User: What surface does this nanobody cover on the acyl carrier protein ACP from Teredinibacter turnerae?

Target: MSMHDQLAALIESLLDIDMEELTADSHFKDLPGWDSVNAMRLIAHIETEFAIKLPIKEYLKAETLADVQTLIARAA

Starting nanobody: QVQLVESGGGLVQVGGSLRLSCVVSGSVGTIYSLGWYRQAPGKRREMVADIAANGNEFYAGSVKGRFTISRDNAKKTSYLQMNNVKPEDTGVYYCRLDGPKKYWGQGTQVTVSS

Predicted starting complex, target first:
């Protein structure tokens, strides 16, 4: 499973959404249910599922899935 | 094989309290999180509370300060303590387990009456 597929599946699960297409260019602010609570849930779950630590300040600046994927790749 | 069984739902008066339990049975792998979601008629199912594997707790803004999630890993059980309930808390409450796979319970109805 690719990093994108793993991240997309995690986001779909956390927000309980049925996404037809979630791409690297997708913006978090456009996702149903996205808010500050879910942003903090996502980083906690990423760190667990990918077994990494992400820089919180850079994570909070991320606007797209690609931005988060870049951070995950740097932390791996 | 993996089953999530919710219990503790029912009718509760406005301002009252209710405690929900979710027992996980079967062979699960690593548990990444345990959570509670709810669905009111005609609305999306929404997160109510979530405990991530690192122990961090998350709450929807509408329930923060009133609801408390907890878990007992030895018993594979999640609890949702609902205090000072409001009419908008009415709905079907589902527990969810996240691991290598994701599992939902069947749901338990909570109805808040005035």

Reply: It covers two helical stretches of the target, one around Ser13 and Leu14 and another from Met40 to Glu49, plus the loop residue Asp16. Both its framework and its CDR loops take part. Numbering is sequential along each chain, without an antibody scheme. Every structure and outcome here is computed rather than measured.

User: Taking the best design so far as the incumbent, does Ala53→Tyr/Arg96→Val/Lys102→Glu make the nanobody stick better?

Reply: No, it makes predicted binding worse. In CDR3, Arg96 hydrogen-bonds to target Ser13 and Lys102 rests against it, while Ala53 in CDR2 grazes target Thr48. Valine cannot make arginine's side-chain bonds, which may matter, but the variant has no reliable placement to inspect.

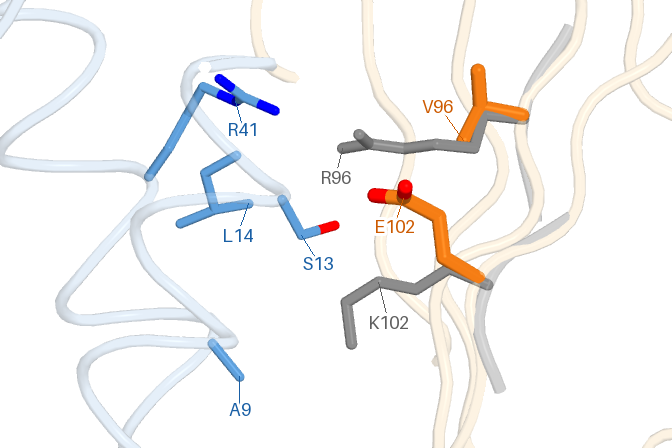
Lys102→Glu and Arg96→Val laid onto the earlier pose near target Ser13 and Leu14, with old side chains gray, new ones orange and target residues blue. Only one of the repeated predictions is pictured each time, with dashes for its possible hydrogen bonds; the discussion ignores those that don't recur across predictions.

User: Is binding preserved, improved or reduced following Asp50→Trp/Phe58→Glu/Arg96→His?

Reply: Reduced, by prediction. In CDR2, Asp50 forms a salt bridge with target Arg41 and a hydrogen bond with His45, while Phe58 lies against target Met40, Arg41 and Ala44. The variant gives up that acid and that ring, and shortens Arg96 beside target Ser13. No clear binding mode emerges to separate these effects.

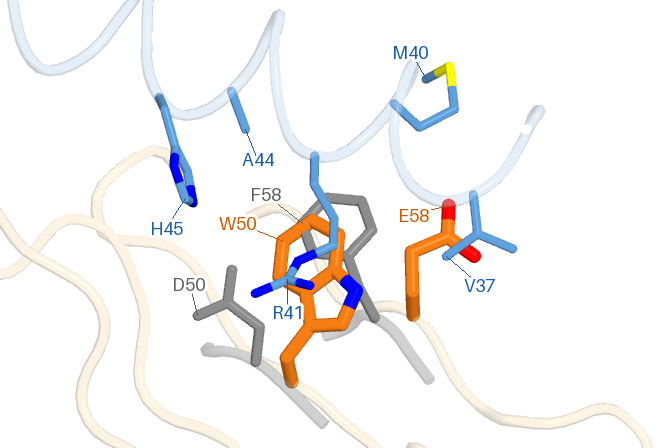
Asp50→Trp and Phe58→Glu with target Met40, Arg41, Ala44 and His45.

User: Say what Tyr32→Glu/Asp50→Tyr does to the interaction.

Reply: It loosens the modelled interaction. Tyr32 in CDR1 leans on target Thr48 and Glu49, so glutamate could bring like charges together. Tyrosine at 50 cannot form a salt bridge with target Arg41. Either might hurt, though the new arrangement is too uncertain to tell.

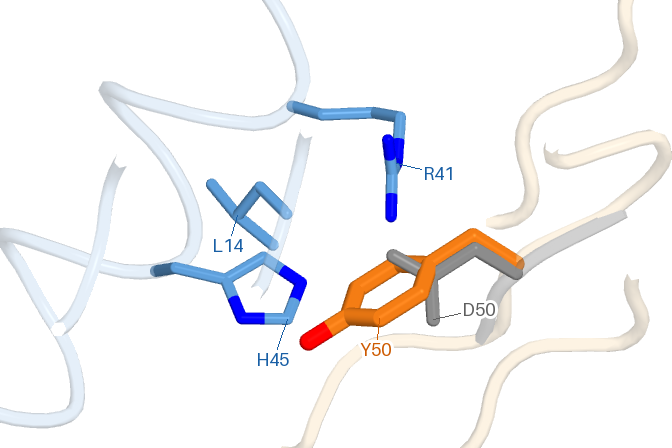
Asp50→Tyr laid onto the earlier pose, with target Leu14, Arg41 and His45.

User: Does the Ser33→Thr/Tyr59→Ser variant outperform the incumbent?

Reply: No, it is predicted to underperform. Ser33 in CDR1 only brushes target His45, and Tyr59 in CDR2 only brushes target Val37. The variant finds no dependable fit, which such light contacts do not explain.

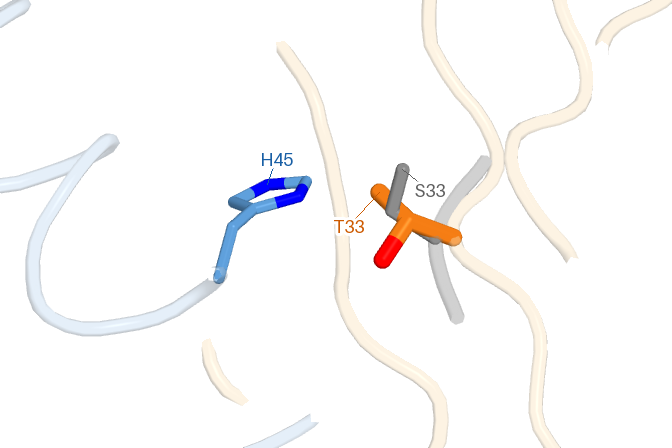
Ser33→Thr laid onto the earlier pose, beside target His45.

User: Summarise the binding consequence of Tyr32→Lys/Phe58→Glu.

Reply: Reduced predicted binding, with no trustworthy placement. Lysine at 32 could in principle pair with target Glu49, and glutamate at 58 with target Arg41. Both, however, replace rings that lie against the target, so lost packing may outweigh any charge attraction.

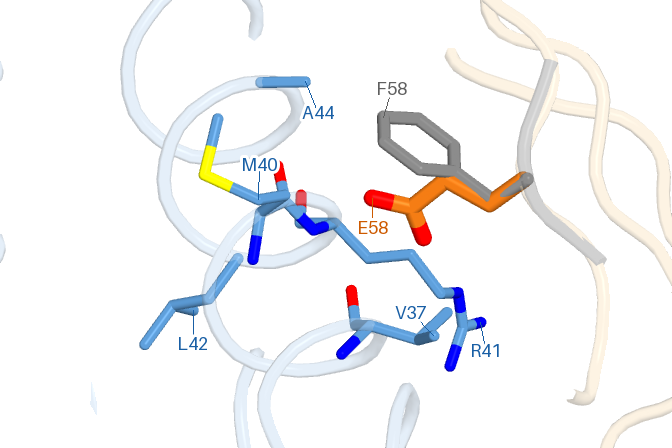
Phe58→Glu laid onto the earlier pose, with target Met40, Arg41 and Ala44.

User: Does Thr30→Ser/Ser33→Val/Ala52→Leu help it stick?

Reply: No, computed binding gets worse. Thr30 in CDR1 has no lasting contact, Ser33 skims target His45, and Ala52 in CDR2 skims target Ala44 and His45. Larger hydrophobic groups might crowd that helix, but the variant's position is too uncertain to confirm it.

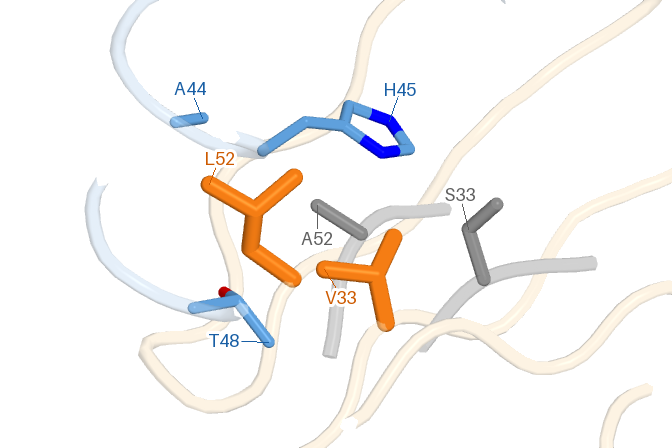
Ala52→Leu and Ser33→Val with target Ala44, His45 and Thr48.

User: Is binding preserved, improved or reduced with Ala53→Gly/Asp98→Leu?

Reply: Improved, in the prediction, and this becomes the incumbent. In CDR3, Asp98's hydrogen bond to target Ser13 gives way to Leu98 nestling against target Ser13, Leu14 and His45, a spot between the helical stretches that plausibly suits a nonpolar group. Gly53 hydrogen-bonds through its backbone to target Thr48, which alanine only grazed.

The nanobody also shifts. Its Ser33 now lies against and hydrogen-bonds to target His45, and framework Tyr37 bonds to the backbone of target Ser13. Its Tyr32 leaves target Glu49, and framework Arg44 leaves target Leu15 and Pro32. Neither change can take sole credit.

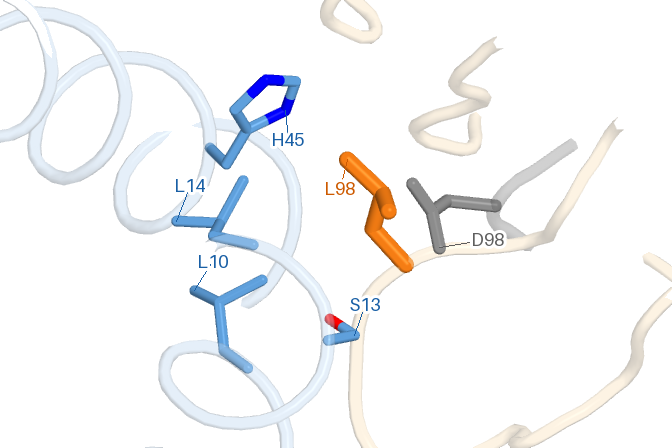
Asp98→Leu with target Leu10, Ser13, Leu14 and His45.

User: What does Asp50→Tyr/Gly99→Phe do to the interaction?

Reply: It greatly loosens the predicted interaction, leaving no convincing fit. Asp50 again loses the charge that pairs with target Arg41. Gly99 in CDR3 makes a backbone hydrogen bond to target Ser13, and so close an approach may leave little room for a ring.

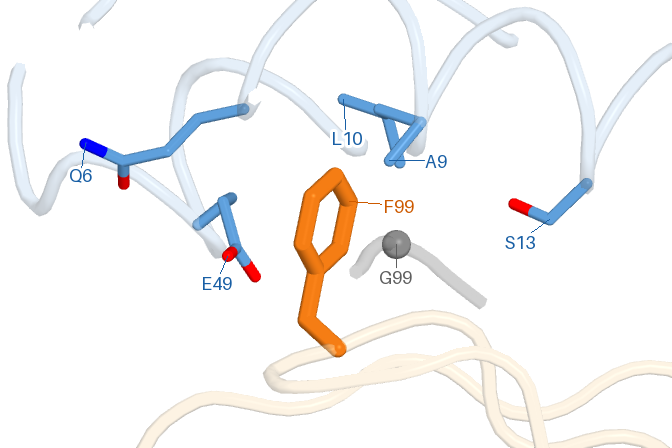
Gly99→Phe laid onto the earlier pose, with target Ala9, Leu10 and Ser13.

User: Does Asp50→Asn/Ile51→Thr/Pro100→Tyr outperform the incumbent?

Reply: No, it is predicted to fall far short. Asparagine keeps roughly the shape of Asp50 without its charge, hinting that the salt bridge to target Arg41 matters. But Pro100 in CDR3, which rests on target Met1 and Glu49, also changes, as does Ile51, which brushes target His45. With no clear placement, the blame stays shared.

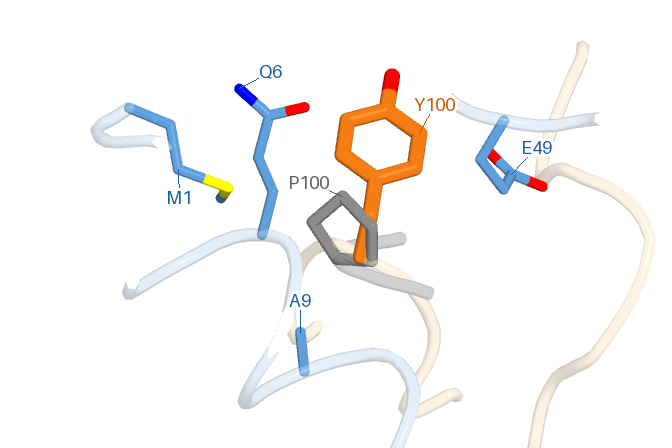
Pro100→Tyr with target Met1, Gln6, Ala9 and Glu49.

User: Summarise the consequence of Ala52→Asp/Gly53→Ala.

Reply: Reduced modelled binding, and no settled arrangement. Ala52 sits against target Ala44, and Gly53 provides the backbone bond to target Thr48. Aspartate adds charge next to a nonpolar side chain, while alanine restricts the backbone's shape. Either could be responsible.

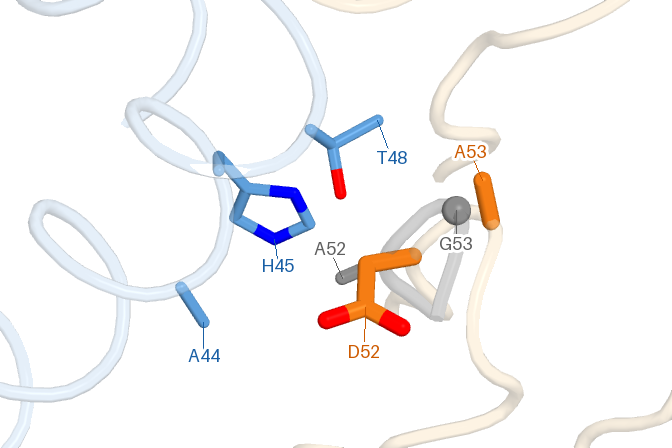
Ala52→Asp and Gly53→Ala with target Ala44, His45 and Thr48.

User: Does Ser33→Gly/Asp50→Phe make it stick better?

Reply: No, predicted binding is much worse. Ser33 and Asp50 both touch and hydrogen-bond to target His45, and Asp50 also pairs with target Arg41. Neither replacement has a polar side chain, which may be why the variant has no reliable fit.

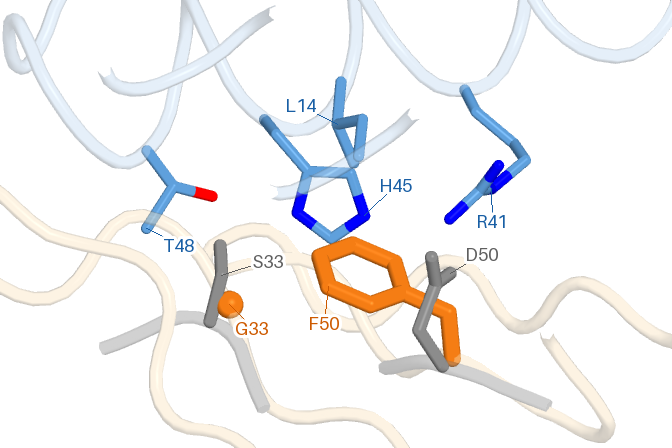
Asp50→Phe and Ser33→Gly laid onto the earlier pose, with target Arg41 and His45.

User: Is binding preserved, improved or reduced after Ile31→Ser/Asn56→Arg?

Reply: Improved, as computed, so both changes are carried forward. In CDR1, serine at 31 grazes target Thr48 just as isoleucine does. In CDR2, position 56 trades a light touch on target Ala44 for one on Met40. These marginal contacts do not account for the gain.

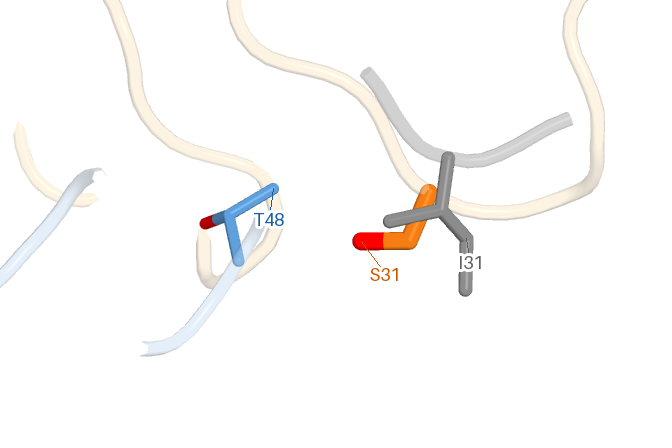
Ile31→Ser beside target Thr48.

User: Say what Ala52→Asp/Asn54→Ser/Gly55→Asp does to the interaction.

Reply: It tightens the predicted interaction, giving a new incumbent. Asp52 lies against target His45 as well as the Ala44 that alanine covers. Ser54 brushes target Thr48 as asparagine does, and position 55 still has no lasting contact. The neighbouring Arg56, though, now rests on target Ala44 and forms a salt bridge with Glu47, so these CDR2 changes may work by positioning that arginine.

Asp52 also appears in the weaker Ala52→Asp/Gly53→Ala variant. Its effect seems to depend on its neighbours, which here include Gly53 and Arg56.

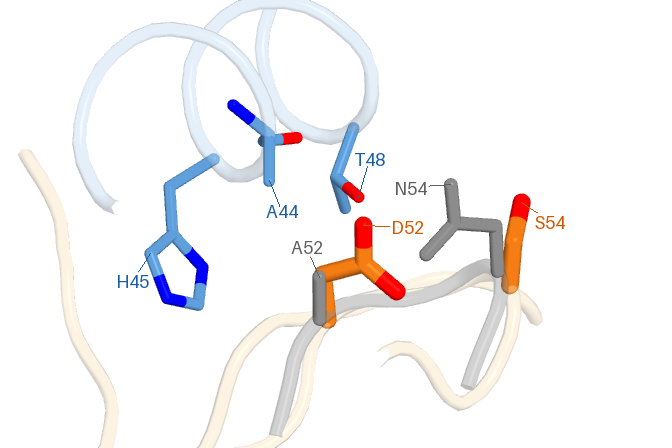
Ala52→Asp and Asn54→Ser with target Ala44, His45 and Thr48.

User: Does Ser33→His/Ile51→Ser/Arg96→Asn outperform the incumbent?

Reply: No, it underperforms badly in the prediction. His33 keeps serine's hydrogen bond to target His45 and also reaches Thr48, while positions 51 and 96 lose only faint contacts. Asp50 gains packing on target Arg41. However, the backbone bonds between Gly53 and target Thr48 and between Tyr37 and target Ser13 disappear, and Asp52 leaves target Ala44. The bigger residue at 33 may gain contact at its neighbours' expense.

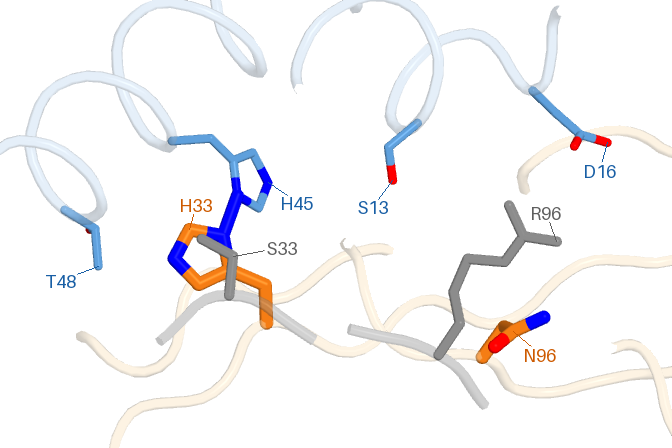
Ser33→His and Arg96→Asn with target Ser13, Asp16, His45 and Thr48.

User: Summarise the binding consequence of Phe58→Tyr/Leu98→Asp/Lys102→His.

Reply: Sharply reduced predicted binding, without a dependable placement. Aspartate at 98 puts a charge where leucine lies against target Ser13, Leu14 and His45, making it a likely suspect. Still, tyrosine adds a hydroxyl to the ring covering target Met40, Arg41 and Ala44, and Lys102, which skims target Glu12, changes too.

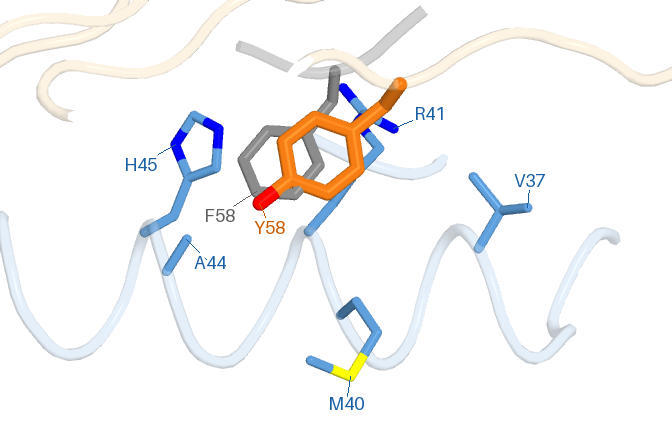
Phe58→Tyr with target Met40, Arg41 and Ala44.

User: Does Ser31→Thr/Tyr32→Trp/Gly99→Pro help it stick?

Reply: No, modelled binding is far worse. Positions 31 and 32 lose their light touch on target Thr48. Pro99 meets target Glu49 but lacks glycine's backbone bond to Ser13, perhaps because proline is rigid and has no amide hydrogen. Ser33 also lets go of target His45, and Asp52 of target Ala44. New contacts from Tyr37 and Asp50 to target Arg41, and from framework Trp104 to target Asp16, apparently do not compensate.

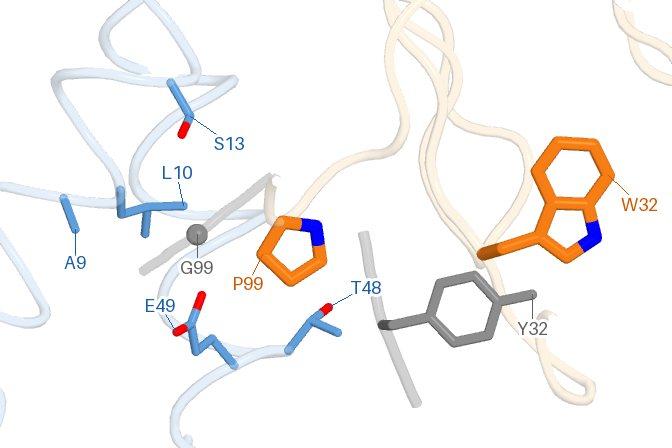
Gly99→Pro and Tyr32→Trp with target Ser13, Thr48 and Glu49.

User: Is binding preserved, improved or reduced following Tyr32→Phe/Ser33→Glu?

Reply: Greatly reduced, by prediction. Phe32 loses tyrosine's faint contact with target Thr48. Glu33 touches and hydrogen-bonds to both target His45 and Thr48, but brings its negative charge close to target Glu49. Tyr37 gains bonds to target Leu14 and Arg41, and Asp50 gains packing on that arginine. Meanwhile Asp52, Gly53 and Leu98 lose their contacts with target Ala44, Thr48 and Ser13, respectively. As with histidine, a larger residue at 33 seems to unseat CDR2, and repulsion may add to the cost.

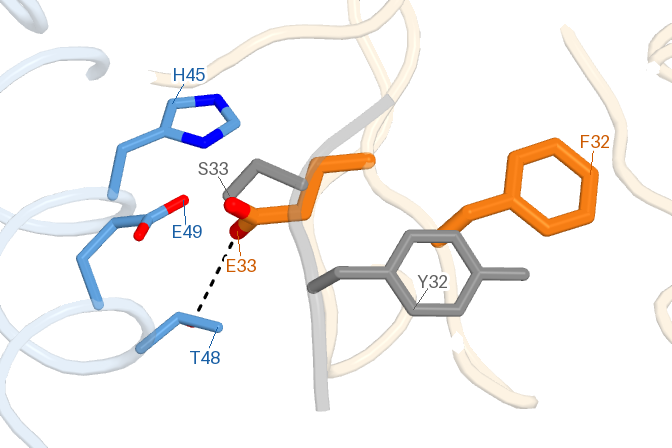
Ser33→Glu and Tyr32→Phe with target His45, Thr48 and Glu49.

User: What does Asp52→Met/Arg56→Trp do to the interaction?

Reply: It loosens the computed interaction severely, and no clear fit remains. Tryptophan cannot reproduce Arg56's salt bridge with target Glu47, and methionine is longer than the Asp52 that sits against target Ala44 and His45. Lost charge pairing and crowding are both plausible.

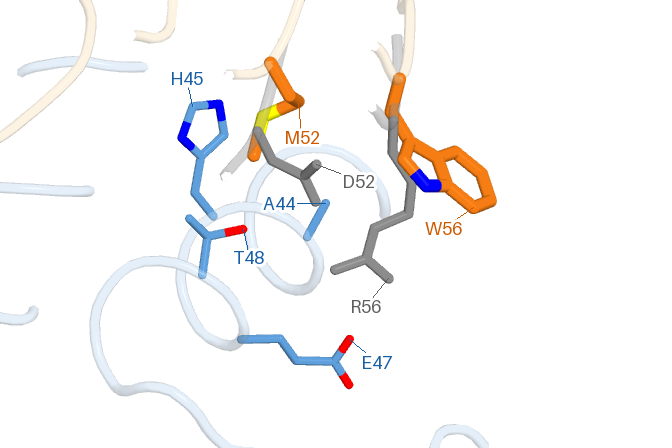
Asp52→Met and Arg56→Trp with target Ala44, His45 and Glu47.

User: Does Leu98→Asp/Gly99→Gln outperform the incumbent?

Reply: No, it is predicted to do far worse, with no reliable placement. The variant removes leucine's nonpolar contact with target Leu14 and adds a side chain where Gly99 bonds to target Ser13. This suggests that CDR3 needs a close fit here, without isolating either change.

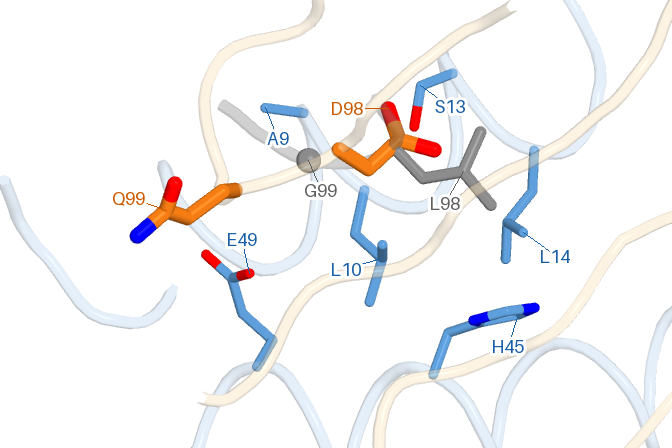
Leu98→Asp and Gly99→Gln laid onto the earlier pose, with target Ser13, Leu14 and His45.

User: Which design is best overall, and what does this target want from a binder?

Reply: The best carries Ile31→Ser/Ala52→Asp/Ala53→Gly/Asn54→Ser/Gly55→Asp/Asn56→Arg/Asp98→Leu. It is predicted to bind far better than the starting nanobody, though its modelled interface is only moderately certain.

Final nanobody: QVQLVESGGGLVQVGGSLRLSCVVSGSVGTSYSLGWYRQAPGKRREMVADIDGSDREFYAGSVKGRFTISRDNAKKTSYLQMNNVKPEDTGVYYCRLLGPKKYWGQGTQVTVSS

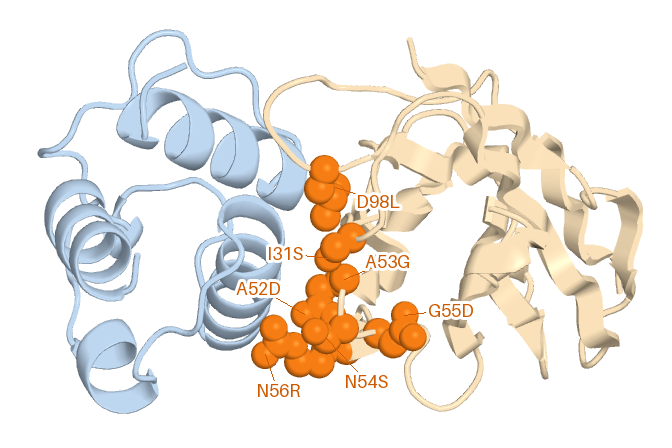
The whole final complex, with the target pale blue, the nanobody pale orange and side chains that differ from the start as orange spheres.

Every variant combines changes, so preferences at single positions are inferences. The predictions favor a polar grip on target His45, from a small hydroxyl at nanobody position 33 and an aspartate at 50 that also pairs with target Arg41. Along that helix, they favor Phe58 over target Met40, Arg41 and Ala44, and a CDR2 combining Asp52, a flexible Gly53 at target Thr48 and a positive Arg56 at target Glu47.

In CDR3, they favor nonpolar Leu98 against target Ser13, Leu14 and His45, Gly99 for a backbone bond to target Ser13, and Pro100 against target Met1 and Glu49. The unchanged framework adds Tyr37 at target Ser13, Met47 at target Arg41 and Arg45 paired with target Asp16.

They argue against removing the acid at nanobody position 50, enlarging 33 or 99, putting an acid at 58 or 98, and placing negative charge near target Glu49. Above all, they favor side chains that let CDR2 and CDR3 stay seated together over larger ones that add local contacts while others are lost.